# An antibody Fv against a FeoC domain-containing protein

The binder covers a mostly loop-built surface, bordered by helices and strands, on an HTH-type FeoC domain-containing transcriptional regulator from Pseudomonadota. All structures and binding effects here are model predictions, and experiments could show otherwise.

Target: MTLTELKEYVQARRIVSELEIAMHFRVEPSVIEPMARRWIDKGLMAKVDMDGTKCGGCTACADGIKRHYEWLGPQSVTFVKKL

Starting design: VH: EVQLQESGPSLVKPSQTLSLTCSVTGDSKRIGFWSWIRKFPGNKLEYMGYIHVEDEIYYHPSLKSRISITRDTSKNQYYLQLNSVTTEDTATYYCASNSLNVWGAGTTVTVSS VL: DIVLTQSPATLSVTPGDSVSLSCRASQSVDKALHWYQQKSHESPRLLIKYISLSLSGIPSRFSGSGSGTDFTLSINSVETEDFGMYFCQQDKSLPVTFGGGTKLEIK

Backbone model:
């Protein structure tokens, strides 16, 4: 998983769980937050902690089930100009 | 906390260029997108476009021939320019950050001869 | 463009009533549906993002539900400060679009 692949996946999903990212890229969930931080520091992405909907409040669920990443702009890949 | 404030003329003549400034104060380190939105008389909201932290720009297709969104990072200011205005451009103009979660107070612009 | 249709256009209620505001999308917006409040002489305020995620400081009487194309903002026991305009907004696809709004007013 590259920094660009992570960015594009979160952008396409708008909001996605850490666990789902880890399963999609076949990586340990623990590698995701350090890589996402580069986009978070730029203001393109944010970390969002949500109640564990898959676990229904289960305390045995990993932080990845509750932790989500969101893209802070629109999802579209069309009509973008770079200056 | 972050604050956004729009400034510029409140009256512009038809065919002229509307120029507005969004000034950003407070902790803006986590802002990566700056958007312009306008609200017409009758409560219709229109998303106009954005500039983001790596200078990628999006313009609404209906405006792309007349709109320019730019920034000055040294002043933490973001600019809207709308050319060849008509009375149909009369609206309240807002800047907003990121996923439109922080909005400026808005500035009302009337296009009239 | 994705068209968001809000109904009713105006909703007249007495404080203490519970109400539901509808937003219907012309095509699926997945989870990218958000709700704003705008009171007179104020800028829009984000209440709820991603259908049902309330922002910090938003009263618990506000809740969102729905999926795909049909969405609801619910206000349980309306208070006098709740009167104003309510907009839904999608950012699944560009251009970003807003609904026409629902005016919540005192009966």
């Amino acid at each position: 998983m590259t920094l660009t692949e992570l960015k594009e996946y979160v952008q396409a999903r708008r909001i996605v769980s850490e666990l789902e990212i880890a399963m999609h890229f076949r990586v340990e969930p623990s590698v995701i937050e350090p890589m996402a931080r580069r986009w978070i520091d730029k203001g393109l992405m944010a970390k969002v902690d949500m109640d564990g909907t898959k676990c229904g409040g289960c305390t045995a669920c990993a932080d990845g089930i509750k932790r989500h990443y969101e893209w802070l702009g629109p999802q579209s890949v069309t009509f973008v100009k770079k200056l | 906390e972050v604050q956004l404030q729009e400034s510029g003329p409140s009256l512009v003549k038809p065919s002229q260029t509307l120029s507005l400034t969004c000034s950003v104060t407070g902790d803006s380190k986590r802002i990566g997108f700056w958007s312009w939105i306008r609200k017409f008389p009758g409560n219709k909201l229109e998303y106009m476009g954005y500039i983001h932290v790596e200078d990628e720009i999006y313009y609404h297709p209906s405006l792309k021939s007349r709109i320019s969104i730019t920034r000055d990072t040294s002043k933490n200011q973001y600019y809207l320019q709308l050319n060849s205005v008509t009375t149909e451009d009369t609206a309240t103009y807002y800047c907003a950050s990121n996923s439109l979660n922080v909005w400026g107070a808005g500035t009302t612009v009337t296009v009239s001869s | 463009d994705i068209v968001l249709t809000q109904s009713p256009a105006t909703l007249s209620v007495t404080p203490g009533d519970s109400v539901s505001l509808s937003c219907r999308a012309s095509q699926s917006v997945d989870k990218a549906l958000h709700w704003y409040q705008q009171k007179s002489h104020e800028s829009p305020r984000l209440l709820i993002k991603y259908i049902s995620l309330s922002l910090s400081g938003i009263p618990s009487r506000f809740s969102g539900s729905g999926s795909g194309t049909d969405f609801t903002l619910s206000i349980n026991s309306v208070e006098t400060e709740d009167f104003g305009m309510y907009f839904c907004q999608q950012d699944k696809s560009l251009p970003v679009t807003f609904g026409g709004g629902t005016k919540l007013e005192i009966k």

HC and LC mark the binder's heavy and light chains, and unprefixed residues belong to the target. Numbering is sequential along each chain. Each trial edits the current lead, initially the starting design, and is compared with it.

## HC glycine 32 to asparagine, LC tyrosine 50 to phenylalanine

This pair brings a large predicted loss, with no reliable placement on the target. In the current lead, HC Gly32 hydrogen-bonds backbone to backbone with Gly43, and LC Tyr50 hydrogen-bonds to Glu70. Crowding the first site or removing the hydroxyl from the second could be responsible.

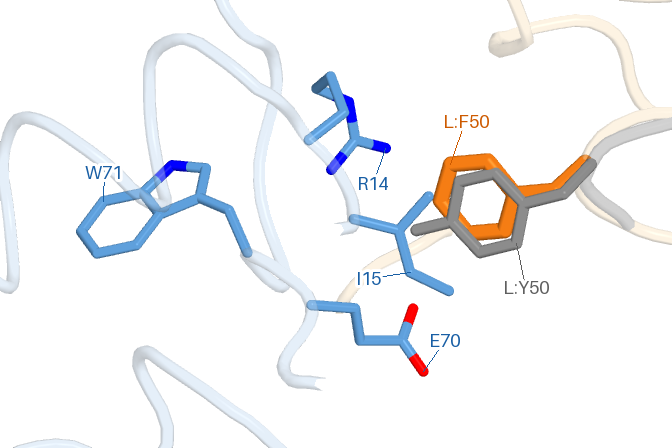
LC tyrosine 50 to phenylalanine is overlaid on the earlier pose near Arg14, Ile15 and Glu70, with the old side chain gray, the new orange and target residues blue. Throughout, dashed lines are the polar contacts of just the one model drawn; the description keeps to bonds found in a majority of the models.

## HC phenylalanine 33 to tyrosine, HC tyrosine 59 to isoleucine

Predicted affinity is essentially unchanged, so the current lead stands. HC Tyr33 still lies against Leu44, Leu72 and Gly73, trading Trp71 for Pro74, which suggests that either ring fits. HC position 59 makes no lasting contact in either form.

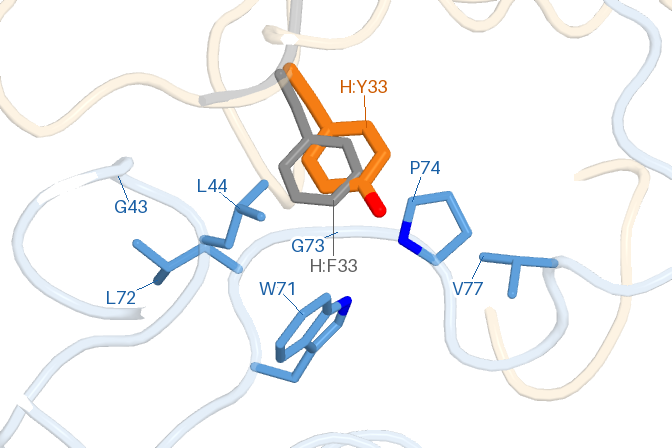
HC phenylalanine 33 to tyrosine is shown with Leu44 and Trp71 through Pro74.

## HC histidine 52 to asparagine, LC alanine 32 to serine, LC tyrosine 50 to arginine

This variant outperforms in silico and becomes the current lead. HC Asn52 preserves the Leu44 contact, and LC Ser32 grazes Arg14. LC Arg50 keeps Ile15 but gives up the tyrosine's contacts with Arg14 and Glu70. Elsewhere, HC Glu56 gains a salt bridge to Lys7 and LC Leu53 meets Gly52. These additions may outweigh the losses, though no single edit can be credited.

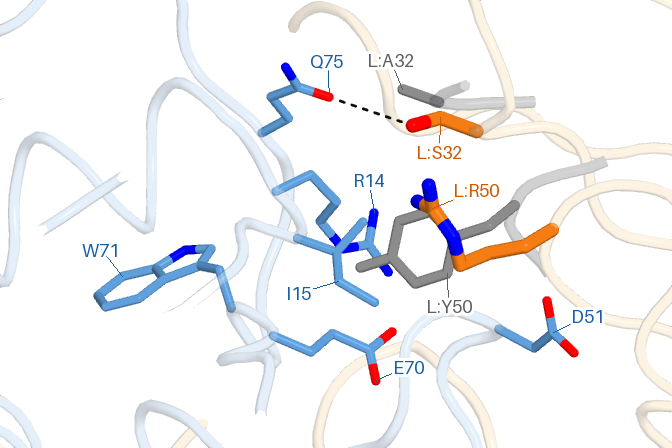
LC tyrosine 50 to arginine and LC alanine 32 to serine appear with Arg14, Ile15 and Glu70.

## HC glycine 32 to glutamate, HC tyrosine 50 to valine, LC lysine 49 to threonine

These edits are expected to hurt severely, and the binding mode becomes uncertain. HC Gly32 again acquires a side chain, valine may be too short to reach Pro74 as HC Tyr50 does, and threonine cannot reproduce the salt bridge from LC Lys49 to Glu70.

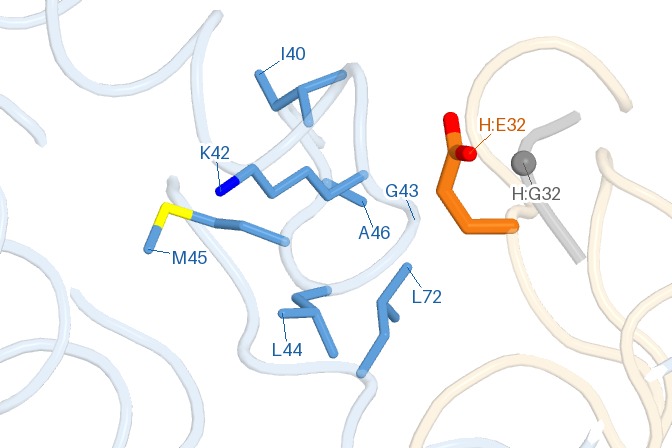
HC glycine 32 to glutamate is shown beside Lys42, Gly43 and Leu44.

## HC asparagine 52 to isoleucine, HC serine 99 to threonine

Predicted affinity decreases sharply. HC Ile52 still touches Leu44, but HC Thr99 loses the serine's hydrogen bonds to the Leu72 backbone, and HC Asn98 loses Leu72 as well. The extra methyl group may displace this loop, a cost that a new backbone bond between HC Ile57 and Val80 apparently cannot offset.

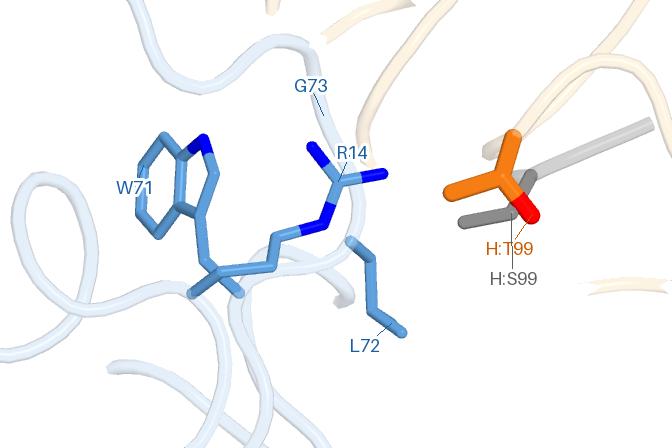
HC serine 99 to threonine appears with Trp71, Leu72 and Gly73.

## HC phenylalanine 33 to arginine, HC tyrosine 50 to phenylalanine, LC leucine 53 to tyrosine

The variant underperforms badly in silico, and its pose shifts. HC Arg33 hydrogen-bonds to the Leu72 backbone but abandons Leu44, Trp71 and Gly73, suggesting a poor match between its charge and this largely nonpolar patch. HC Phe50 moves from Pro74 to Phe79. LC Tyr53 picks up Met50 and His68, while the binder loses its Gly43 hydrogen bond and Lys42 salt bridge.

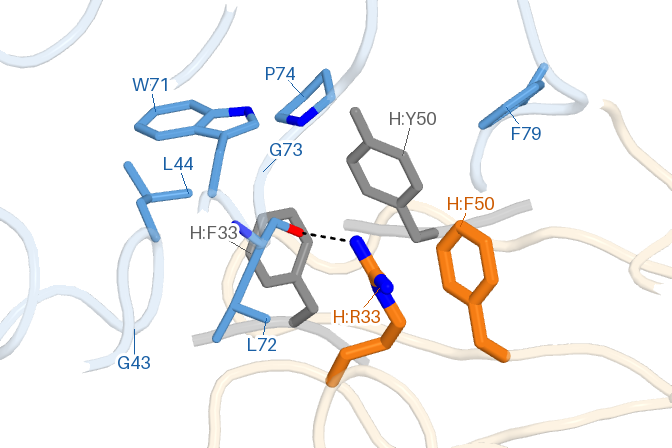
HC phenylalanine 33 to arginine and HC tyrosine 50 to phenylalanine are shown with Leu44, Leu72, Pro74 and Phe79.

## HC phenylalanine 33 to leucine, LC lysine 49 to histidine

A large predicted loss follows, without a dependable complex. Leucine is nonpolar but may not cover Leu44 and Trp71 as a flat ring does. Histidine, shorter than lysine and mostly neutral, probably forfeits the Glu70 salt bridge.

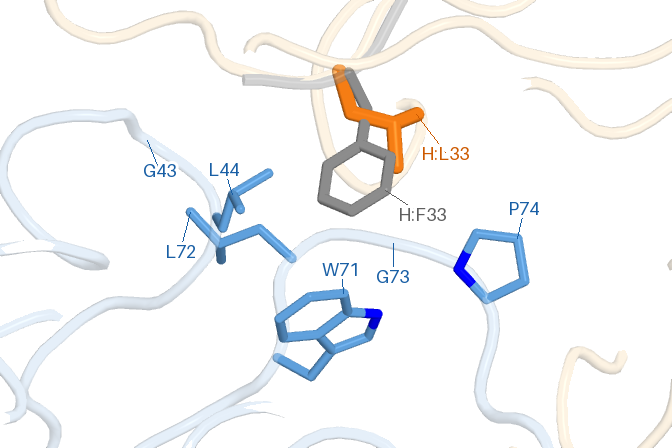
HC phenylalanine 33 to leucine is overlaid on the earlier pose near Leu44, Trp71 and Leu72.

## HC asparagine 98 to aspartate, LC serine 32 to aspartate, LC aspartate 91 to glutamate

The combination is predicted to diminish binding. LC Asp32 adds a salt bridge to Arg14, and LC Glu91 retains one. However, HC Asp98 leaves Leu72, and HC Ser99 loses its backbone-to-backbone bond there. Extra charge pairing seems not to compensate for a looser hold on Leu72.

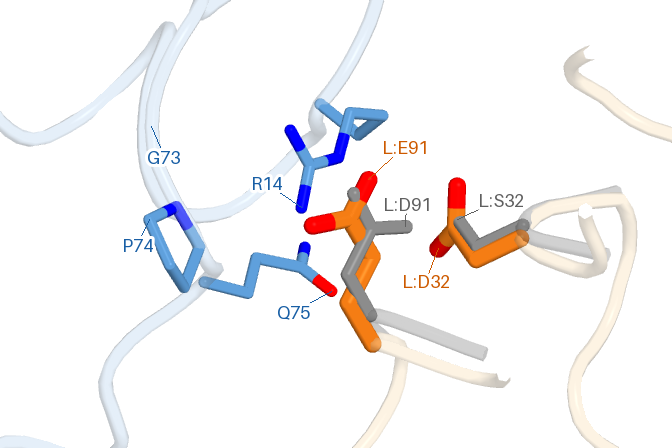
LC aspartate 91 to glutamate and LC serine 32 to aspartate appear with Arg14 and Gln75.

## HC asparagine 52 to tryptophan, HC glutamate 54 to tyrosine

Predicted affinity falls steeply, and the model cannot place the binder with confidence. Tryptophan may be too bulky where HC Asn52 meets Leu44, while tyrosine removes the charge that pairs HC Glu54 with Lys42.

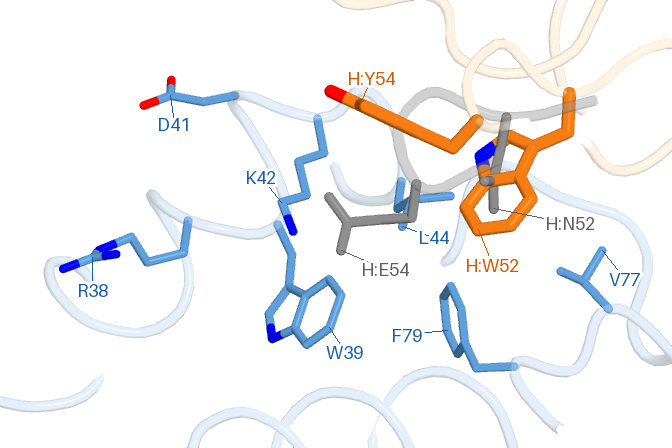
HC glutamate 54 to tyrosine and HC asparagine 52 to tryptophan are shown with Trp39, Lys42 and Leu44.

## HC glycine 32 to tyrosine, HC tyrosine 50 to lysine

Together these are expected to hurt greatly, leaving the pose unresolved. Lysine removes the ring that rests on Pro74. Every replacement of HC Gly32 accompanies a large predicted loss, suggesting little room beside Gly43, although none is tested alone.

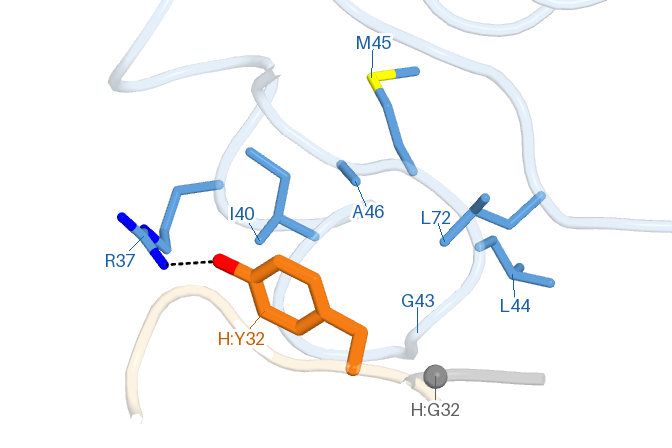
HC glycine 32 to tyrosine appears with Ile40, Gly43 and Leu44.

## HC valine 53 to serine, LC lysine 31 to asparagine

The result is a predicted gain, and both edits enter the current lead. HC Ser53 gives up the valine's Leu44 contact but hydrogen-bonds to the Lys42 backbone. LC Asn31 touches Arg14, whereas the lysine had no stable partner. LC Ser32 now hydrogen-bonds to Arg14, LC Arg50 also contacts it, and HC Phe33 reaches Pro74. Removing a positive charge near Arg14 may let the light chain settle closer.

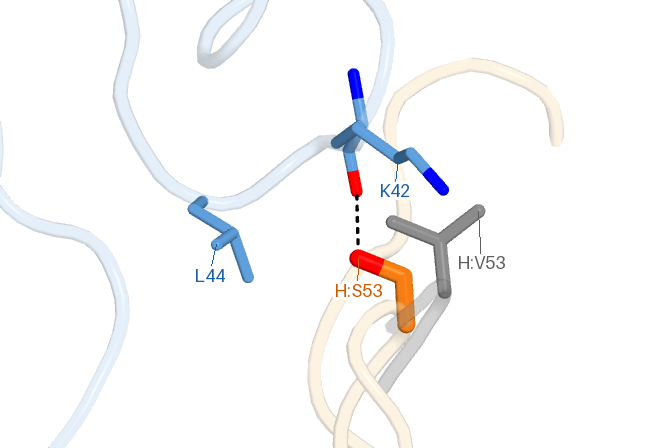
HC valine 53 to serine is shown with Lys42 and Leu44.

## HC tyrosine 50 to arginine, HC aspartate 55 to glycine, HC glutamate 56 to glycine

This set underperforms heavily in silico and yields no trustworthy pose. The glycines remove the acids that pair HC Asp55 with Lys82 and HC Glu56 with Lys7, and may loosen the loop. Arginine also replaces the ring against Pro74.

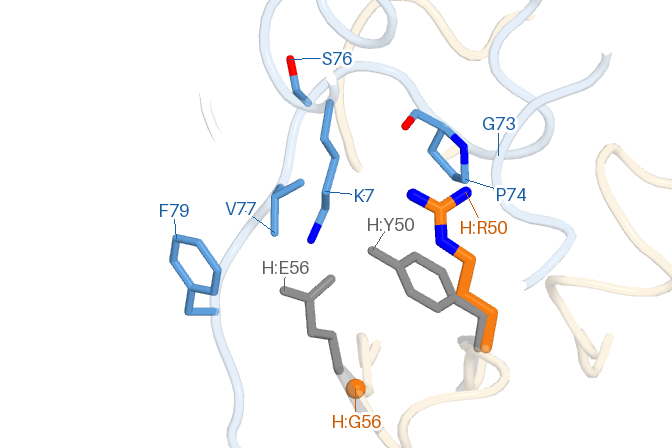
HC glutamate 56 to glycine and HC tyrosine 50 to arginine are overlaid on the earlier pose near Lys7, Pro74 and Phe79.

## HC glutamate 56 to proline, LC leucine 94 to phenylalanine

Modelled binding drops markedly, with no clear docking arrangement. Proline cannot form the Lys7 salt bridge and constrains the backbone. Phenylalanine may overfill the space where LC Leu94 meets Pro74, Ser76 and Val77.

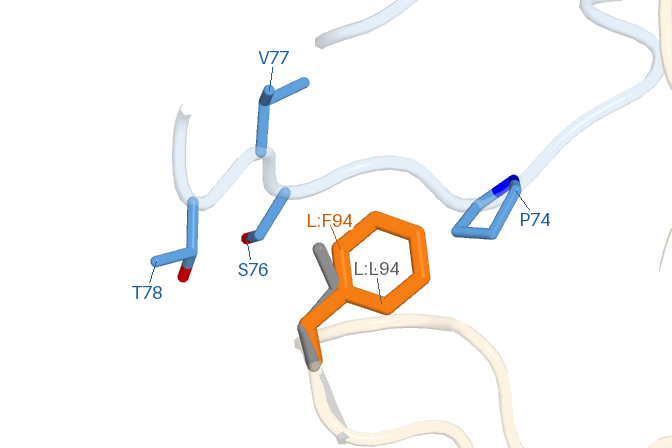
LC leucine 94 to phenylalanine is overlaid on the earlier pose beside Pro74, Ser76 and Val77.

## HC asparagine 52 to methionine, LC asparagine 31 to tryptophan, LC aspartate 91 to tyrosine

The predicted loss is large, and the complex is poorly defined. Tyrosine eliminates the salt bridge from LC Asp91 to Arg14, and tryptophan may crowd that same arginine. Methionine, like isoleucine and tryptophan before it, replaces a compact polar residue beside Leu44.

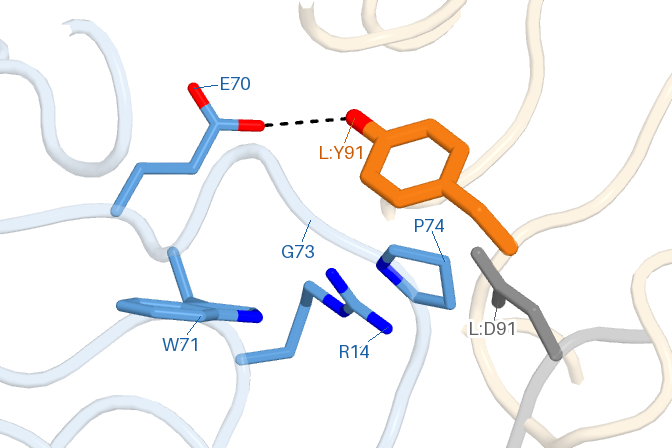
LC aspartate 91 to tyrosine appears with Arg14, Gly73 and Pro74.

## LC asparagine 31 to isoleucine, LC arginine 50 to tyrosine, LC lysine 92 to arginine

Predicted affinity holds about level, and the current lead is retained. LC Tyr50 replaces the arginine's Glu70 salt bridge with hydrogen bonds to Glu70 and Arg14. LC Ile31 leaves Arg14 and only brushes Ile15, while LC Arg92 trades hydrogen bonds to Ser76 for contact with Gln75. Arg14 gains HC Ser99 as a partner but loses LC Ser32. These exchanges appear to balance.

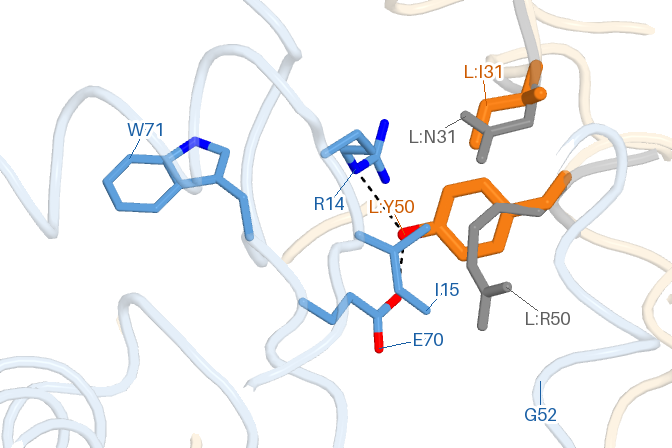
LC arginine 50 to tyrosine and LC asparagine 31 to isoleucine are shown with Arg14, Ile15 and Glu70.

## The final design

The best design carries HC histidine 52 to asparagine, HC valine 53 to serine, LC lysine 31 to asparagine, LC alanine 32 to serine and LC tyrosine 50 to arginine. It shows a large predicted gain over the start, with a confidently modelled interface.

Final sequence: VH: EVQLQESGPSLVKPSQTLSLTCSVTGDSKRIGFWSWIRKFPGNKLEYMGYINSEDEIYYHPSLKSRISITRDTSKNQYYLQLNSVTTEDTATYYCASNSLNVWGAGTTVTVSS VL: DIVLTQSPATLSVTPGDSVSLSCRASQSVDNSLHWYQQKSHESPRLLIKRISLSLSGIPSRFSGSGSGTDFTLSINSVETEDFGMYFCQQDKSLPVTFGGGTKLEIK

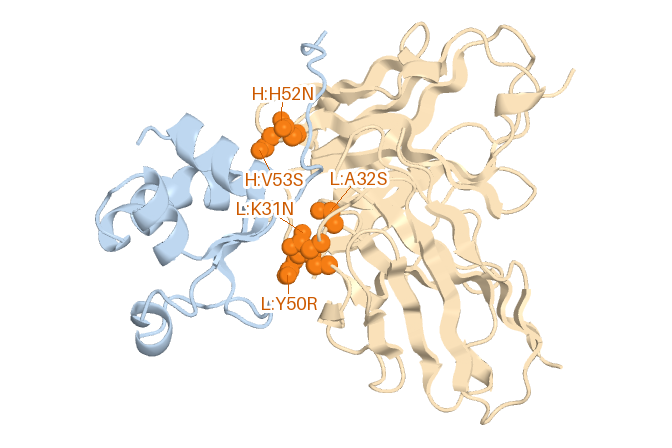
The final complex shows the target in pale blue, the binder in pale orange and the changed side chains as orange spheres.

## What the target wants from a binder

Because edits come in groups, individual preferences remain inferences. Over Leu44 and Trp71 through Pro74, the predictions favor phenylalanine or tyrosine at HC 33, tyrosine at HC 50 and leucine at LC 94. Small residues suit the close approaches to the target backbone: HC Gly32 at Gly43, HC Ser53 at Lys42 and HC Ser99 at Leu72, supported by HC Asn98.

Around this center, the predictions favor complementary charge: acids at HC 54, 55 and 56 for Lys42, Lys82 and Lys7, LC Asp91 for Arg14, and LC Lys49 for Glu70. LC 50 accepts arginine or tyrosine, both able to bond with Glu70. Compact polar residues suit HC 52 beside Leu44 and LC 31 and 32 beside Arg14.

The predictions disfavor side chains at HC 32, hydrophobic replacements at HC 52, nonaromatic residues at HC 33, removal of the salt bridges, and changes that loosen the hold on Leu72.